# Fitting an antibody to the tail of a DUF7660 domain

The target chain ends in a glutamate, an acidic residue that sat beside a tyrosine and close to a patch of helices and a polar loop. That target was a DUF7660 domain-containing protein from Actinomycetes, possibly only one domain of the full protein, and the binder was an antibody Fv made of VH and VL. All structures and binding effects described here were predicted by computation, not measured, and may be mistaken.

Target sequence: MTMPAPDLSGITSRQELAAYLLRLAQRVEQGEIRQENEQSVDYVKAAAYWTRSMHGFFANQGKETPEQPDWALIAMIFSAAFIYE

Starting design: VH: EVQLQESGPSLVKPSQTLSLTCSVTGDSMFLFRLSWIRKFPGNKLEYMGYIRGDGDRYYHPSLKSRISITRDTSKNQYYLQLNSVTTEDTATYYCARRKLLYWGQGTSVTVSS VL: DIVLTQSPATLSVTPGDSVSLSCRASQSRRNSLHWYQQKSHESPRLLIKYAKKLESGIPSRFSGSGSGTDFTLSINSVETEDFGMYFCQQYYNGPYTFGGGTKLEIK

The two are predicted to dock like this:
């Protein structure tokens, strides 16, 4: 099973972010995504670690790390926090 | 499906460097850590260390002076080096993924003269 | 570092028996205690995570209990495929630690 790196560039509003997060939660609840960070404190820590080190993720795609958050970046952090170790 | 396969020599002489490879398919090297574990004769398990998706490393304190965990993201491979081995390093070596959910088959290494 | 002490070292049983395997942590763990099975010539297999949560695909005859320092893996009506080694394991923001194992063998 390959963990997807979804294109989140279509998330450009708070409404689209909220809809995405609800779908993400559904996919986790349905077992479509195995969550590696099942405890809420570990989820928050994973979000912090990924956020601190996201430059590697963007560099591997040939992109610069954003200096300012947008709705898509927030969606990325929430998604990564379920699985980042 | 995540698959892991260890490879390397089965016999290493004392004082030499043990070098093993773990090949991984089915998930992202940039999201998930890769762990090395070994099982000694007598069925004891020892966690050796990991490399995180961003390249950050952790090594067990008892091995820290001798161990190196690295990777080549273009080859989907991870590497374990253990320097200055002794007969006490004889073990089956495993790589594991996803908080030790997925394990390779293991590779048996004997350290002997 | 955390020491995990498993007892007994060996448990001899007849298929159909119900058994309990003990793991004691040297320091209190909330629920960060996990159980693995390893059969001869196989890799370890996760059974129970977070003390009590059964991993997907594991038979319901396996269950986990305990908190703090004392944890138990229970097998209700042991089957022939259950014989092998059982390890408890913990993760604590640093070294992962395994217990010394319990060998479950046929009487």

Numbering runs sequentially along each chain, without an antibody numbering scheme. In the starting model, the VH loops gathered around the target's I83, Y84 and terminal E85, while CDR-H3 and VL met the target loop from R34 to Q39. Each step mutated the best design so far and was compared with it.

## Step 1: VH G26K and VL E55R

VH G26, in CDR-H1, only grazed target M1, while VL E55, in CDR-L2, formed a salt bridge with target R34. Making both residues basic gave a design that scored level with the start, and neither mutation was kept.

The new side chains could not be placed reliably. Reversing a charge beside R34 might have been expected to hurt, and the contacts left the tie unexplained.

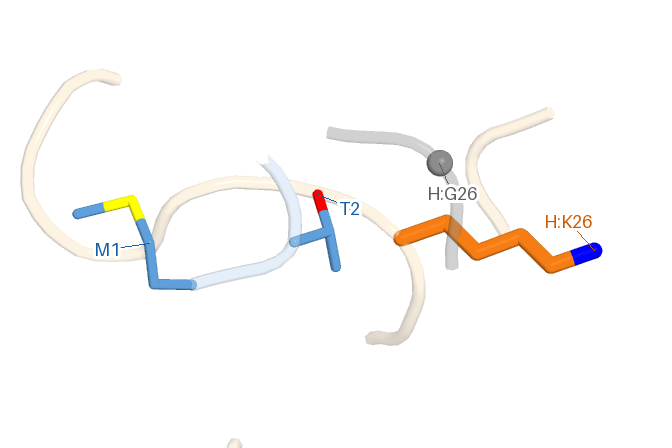
VH G26K near target M1 and T2, with the old residue in gray, the new side chain in orange and the target's residues in blue. In every panel, a dashed line is a polar contact in that particular model; the description keeps to bonds found in a majority of the models.

## Step 2: VH R33H

VH R33, in CDR-H1, held target E85 through packing, a salt bridge and hydrogen bonds involving the backbone. With histidine in its place, the design scored below the start and was dropped.

The position of H33 was uncertain. Histidine is shorter than arginine and mostly neutral, so it probably made a poorer partner for the acidic end of the target.

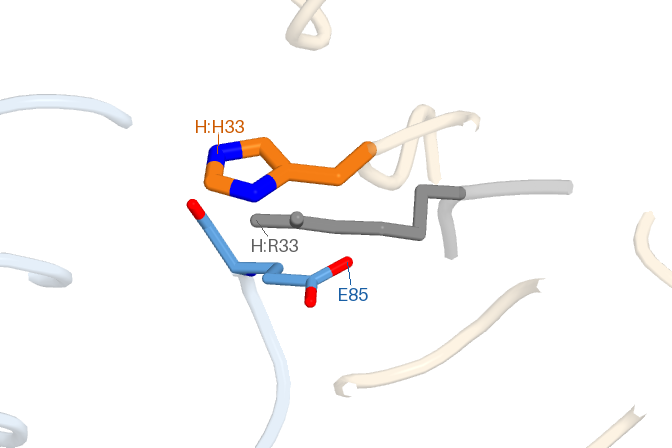
VH R33H beside target E85.

## Step 3: VH F30Y

VH F30, also in CDR-H1, rested against target N60. The tyrosine version scored about the same as the start, so phenylalanine stayed.

VH Y30 lay against N60 just as before. Its added hydroxyl found no hydrogen-bond partner on the target, which likely explains the lack of effect.

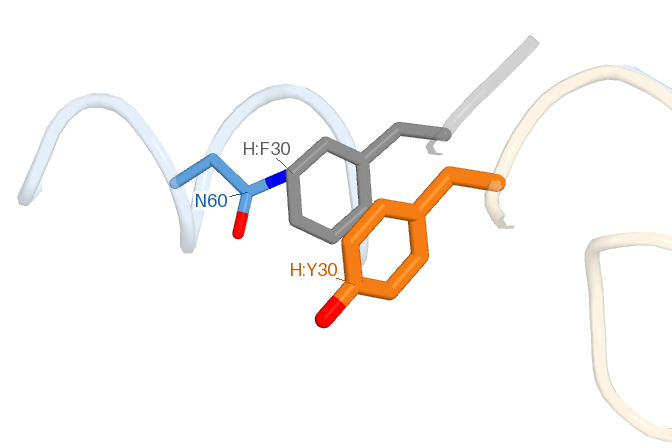
VH F30Y next to target N60.

## Step 4: VH R52S and VL K53L

VH R52, in CDR-H2, packed against target Y84 and E85 and hydrogen-bonded to the E85 backbone. VL K53, in CDR-L2, made a salt bridge with target E38. Together the mutations scored below the start and were set aside.

Neither replacement had a dependable placement. Serine offers little reach and leucine cannot form a salt bridge, so either could have been responsible.

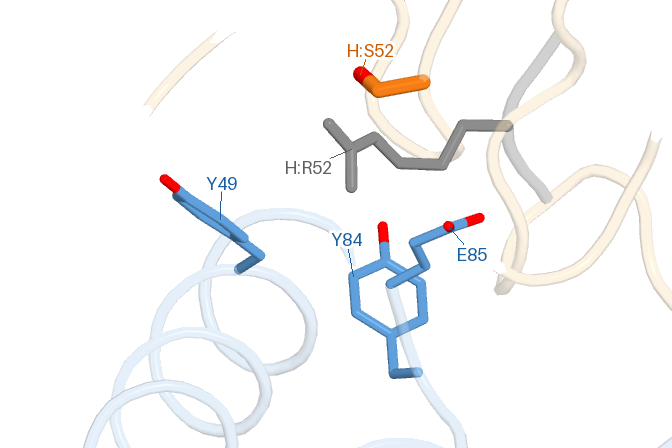
VH R52S with target Y49, Y84 and E85.

## Step 5: VH R52T

Here the VH arginine lying against target Y84 and E85 was changed on its own, to threonine. This design scored below the start and was not retained.

The model gave no trustworthy contacts for T52, but the single mutation showed that the position mattered. A short, branched side chain probably could not span the distance that arginine had covered.

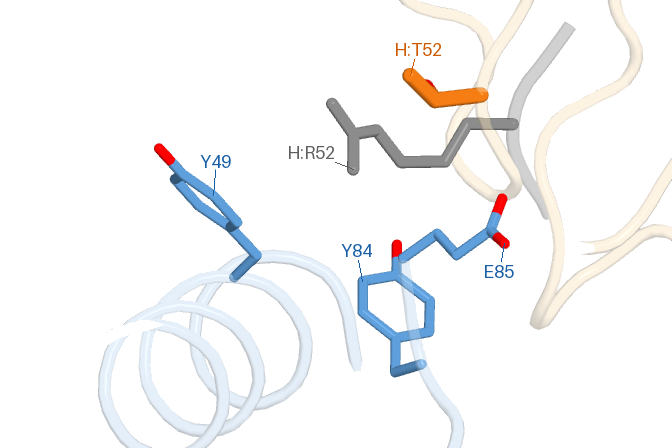
VH R52T facing target Y49, Y84 and E85.

## Step 6: VH F32R and VH R52Y

VH F32, in CDR-H1, made a hydrophobic contact with target I83, and VH R52 lay along the next two target residues. The double mutant scored below the start, which remained the best design so far.

Where the new side chains sat was unclear. A charge beside I83 may have been unfavorable, or a rigid ring may have fitted poorly at VH 52, but the pairing prevented separate verdicts.

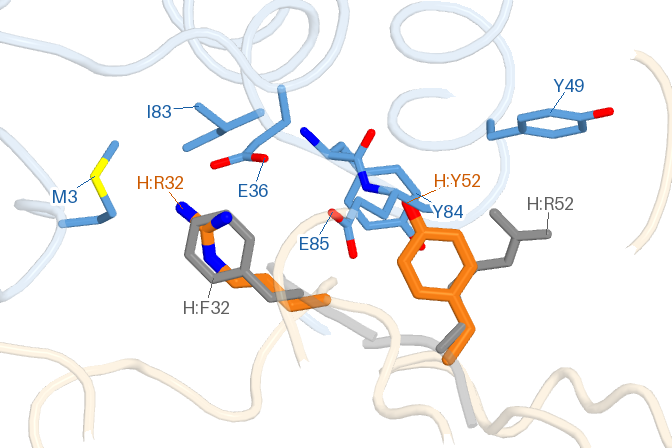
VH F32R and R52Y laid onto the earlier design's pose, near target E36, Y49, I83, Y84 and E85.

## Step 7: VH L31F

VH L31, in CDR-H1, touched target I83 and shared a backbone-to-backbone hydrogen bond with E85. Phenylalanine scored on a par with leucine and was not adopted.

The ring reached target M3, W50, A80 and Y84 as well as I83, but the backbone bond to E85 disappeared. The wider packing and the lost bond may have cancelled out.

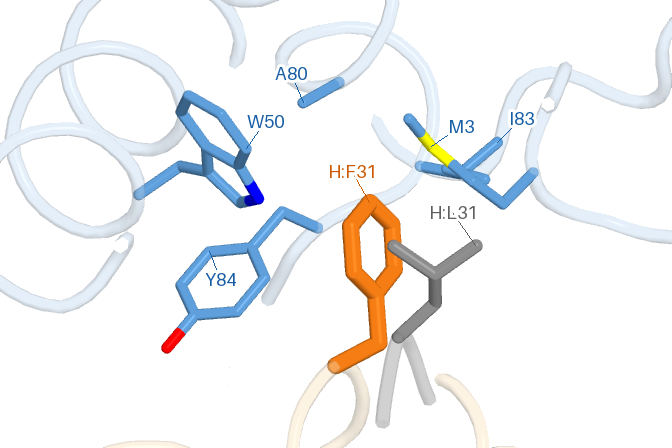
VH L31F among target M3, W50, A80, I83 and Y84.

## Step 8: VH D54F

VH D54, in CDR-H2, touched target S53 and hydrogen-bonded to it. The phenylalanine mutant scored above the start and became the best design so far.

VH F54 packed against target W50, S53, G56, F57 and Y84. This largely aromatic surface probably suited a ring better than a carboxylate, which is costly to strip of water. VH D56 took over hydrogen bonding to S53, and VH L31 reached target M3. The gain came even though VH R33 lost its salt bridge, VL Y50 stopped packing against target E38, and VH R98 moved near the like-charged target R34.

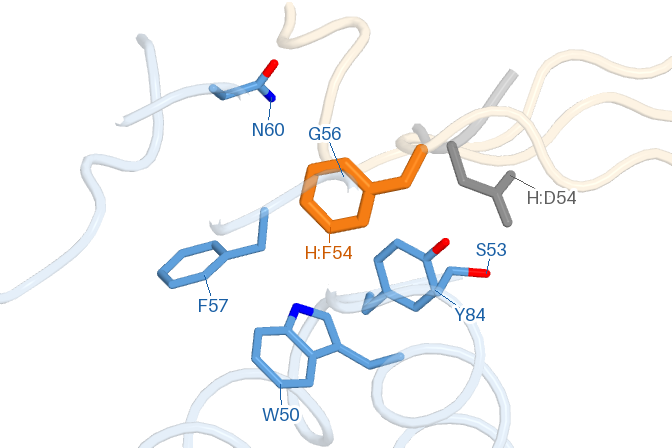
VH D54F against target W50, S53, G56, F57 and Y84.

## Step 9: VH F30L and VH R52I

In the design carrying F54, VH F30 still touched target N60, and VH R52 packed against Y49, Y84 and E85 while bonding to the E85 backbone. The pair of mutations scored far below that design and was discarded.

Neither side chain could be located with confidence. Isoleucine branches close to the backbone, as threonine does, and may have had the same problem of reach, although F30L could have contributed.

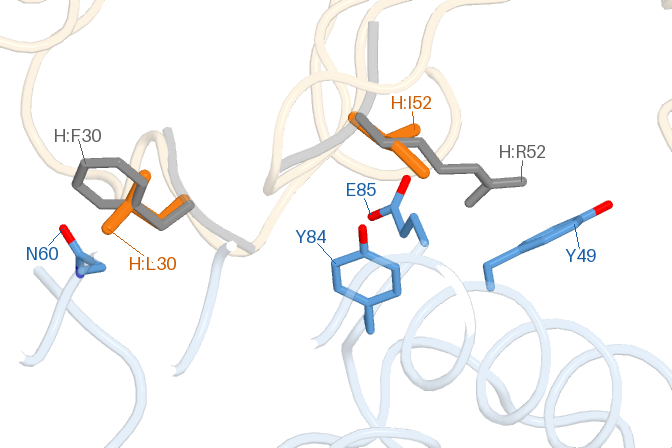
VH R52I and F30L with target Y49, N60, Y84 and E85.

## Step 10: VL K49R

VL K49, a framework residue, formed a salt bridge with target E38. Arginine scored level with the best design so far, and lysine was retained.

VL R49 kept the bridge and added packing against E38, as did the neighboring VL Y50, while VH F30 drew away from target N60. Either basic residue apparently served this glutamate.

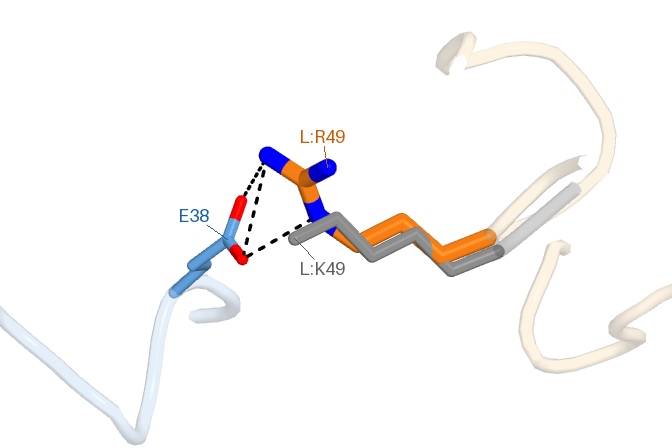
VL K49R beside target E38.

## Step 11: VH L31W

VH L31 now touched target M3 and I83 and retained its backbone bond to E85. With tryptophan there, the design scored above the best so far and replaced it.

VH W31 spread across target M3, P4, W50, A80, I83 and Y84. Unlike phenylalanine in step 7, it also preserved the backbone bond, and that combination probably explains the gain. The comparison was imperfect, because only tryptophan was tried alongside VH F54.

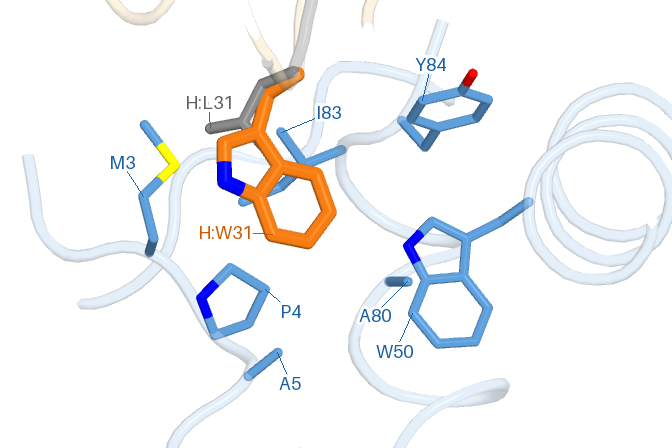
VH L31W amid target M3, P4, W50, A80, I83 and Y84.

## Step 12: VH F54N

VH F54 was lying against target S53, G56, F57 and Y84. Asparagine scored below it, so the ring stayed.

VH N54 made only a hydrogen bond to S53, recalling the original aspartate. VH F30 gained contacts with target W50, G56 and F57, but evidently did not compensate. Since a neutral polar residue also trailed phenylalanine, the benefit in step 8 likely came from packing and not just from removing a charge.

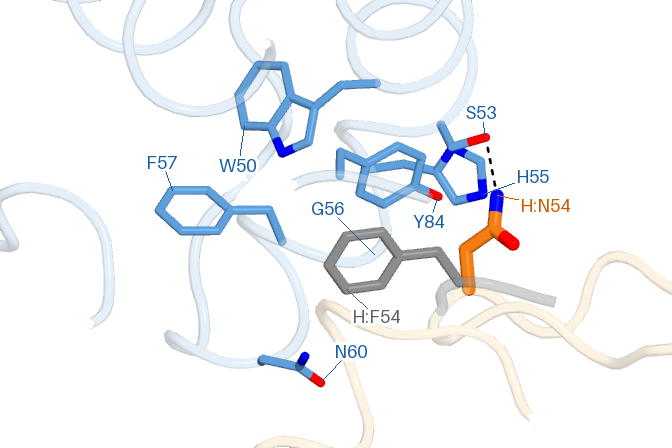
VH F54N near target W50, S53, G56, F57 and Y84.

## Step 13: VH R98D

VH R98, in CDR-H3, formed a salt bridge with target E36 but also sat close to the positive target R34. The charge reversal scored far below the best design so far and was rejected.

No reliable position emerged for D98. It would have put a negative charge near target E36 and E85, and that cost probably outweighed any relief beside R34.

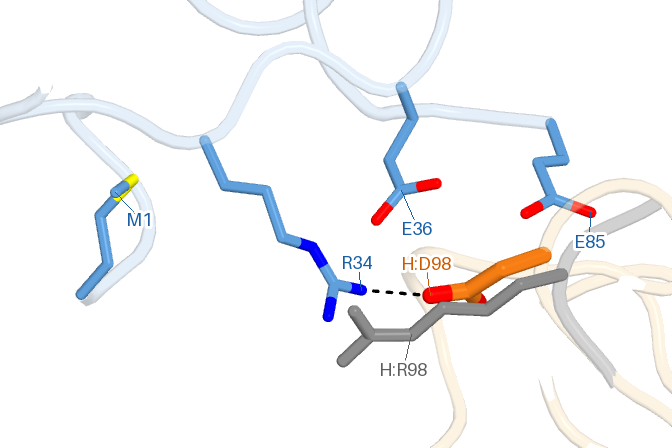
VH R98D with target R34, E36 and E85.

## Step 14: VH R52M and VL Y92S

VH R52 still packed against target Y49, Y84 and E85 and bonded to the E85 backbone, whereas VL Y92, in CDR-L3, only brushed target K45. This combination scored above the best design so far, and both mutations were carried forward.

VH M52 kept the packing without the hydrogen bond, and VL S92 remained marginal to K45. VH R33 regained its salt bridge to E85 and added a backbone-to-backbone bond, while VH F54 lost touch with target S53 and VH K99 lost its bond to the target E36 backbone.

Methionine is long, flexible and unbranched, like the stem of arginine and unlike serine, threonine, isoleucine or tyrosine. Shape may therefore have mattered more than charge at VH 52, though neither mutation was tested alone and neither could take sole credit.

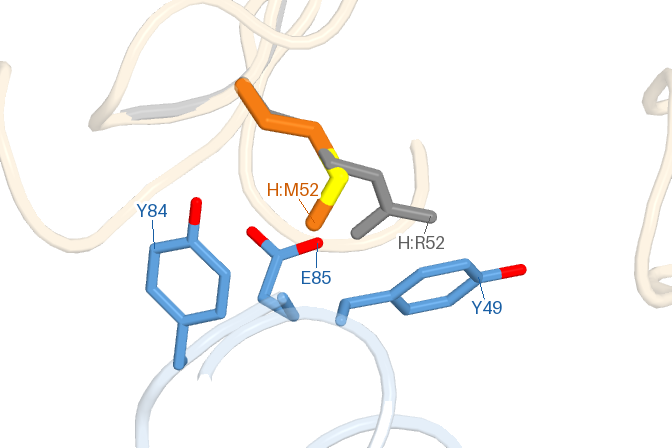
VH R52M alongside target Y49, Y84 and E85.

## Step 15: VH F30T and VH R33M

By now VH F30 only skimmed target N60 and Y84, while VH R33 held E85 by packing, hydrogen bonds and the salt bridge. The double mutant scored far below the best design so far and was abandoned.

VH T30 stayed peripheral. VH M33 kept the packing and the backbone-to-backbone bond but lost the salt bridge and another hydrogen bond to E85. A new backbone bond from VH G53 to E85 and packing of VH F54 against target W50 did not make up the difference. Losing arginine was the likelier cause, in keeping with step 2, but F30T could not be excluded.

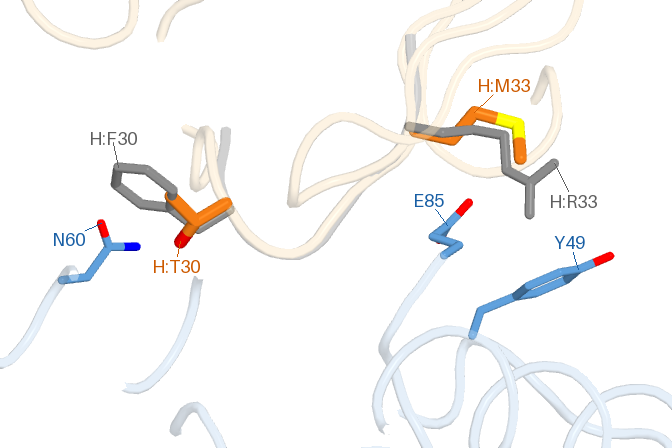
VH R33M and F30T with target Y49, N60 and E85.

## Step 16: VH G53F

VH G53, in CDR-H2, made only glancing contact with target Y84. Phenylalanine scored below glycine and was not kept.

The ring hardly met target N60 or Y84, so the contacts did not explain the drop. The loop may have needed glycine's backbone flexibility.

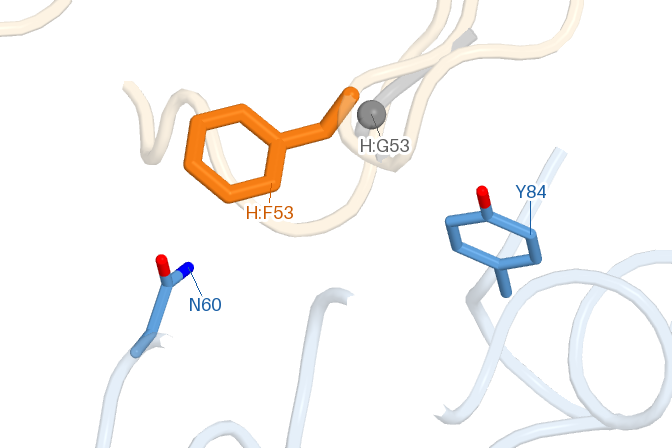
VH G53F near target N60 and Y84.

## What the target wants from a binder

The best design overall came from step 14 and carried VH L31W, R52M and D54F with VL Y92S. It scored far above the start, and its predicted interface was moderately confident.

Final design: VH: EVQLQESGPSLVKPSQTLSLTCSVTGDSMFWFRLSWIRKFPGNKLEYMGYIMGFGDRYYHPSLKSRISITRDTSKNQYYLQLNSVTTEDTATYYCARRKLLYWGQGTSVTVSS VL: DIVLTQSPATLSVTPGDSVSLSCRASQSRRNSLHWYQQKSHESPRLLIKYAKKLESGIPSRFSGSGSGTDFTLSINSVETEDFGMYFCQQYSNGPYTFGGGTKLEIK

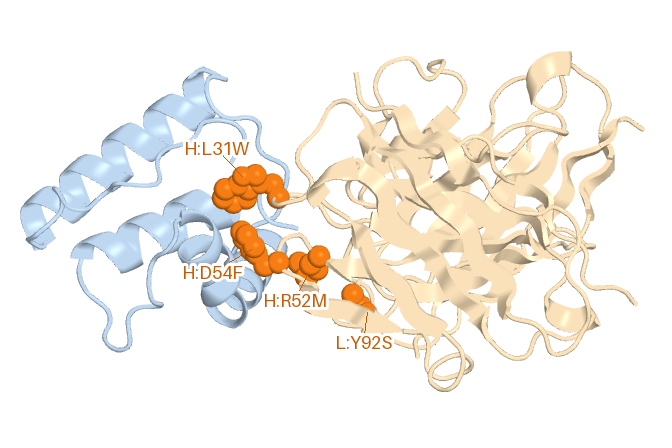
The whole final complex, with the target in pale blue, the binder in pale orange and the side chains that differ from the start as orange spheres.

The predictions favored a polar grip on target E85, flanked by aromatic packing. Arginine was preferred at VH 33, with VH K99 also lying against E85. Tryptophan at VH 31 covered target A80, I83 and Y84 while keeping its backbone bond to E85, and phenylalanine at VH 54 covered G56, F57 and Y84. Between them, VH 52 appeared to need a long, unbranched side chain against target Y49, Y84 and E85.

Along the acidic loop, the models favored keeping VH R98 opposite target E36, and accepted lysine or arginine at VL 49 opposite E38. They argued against an acid at VH 98, loss of arginine at VH 33, short or branched residues at VH 52, and small polar residues at VH 54. Extra bulk helped the predicted binding where it found a nonpolar surface and preserved the backbone bonding to E85, whereas a ring at VH 53, with little to pack against, was disfavored.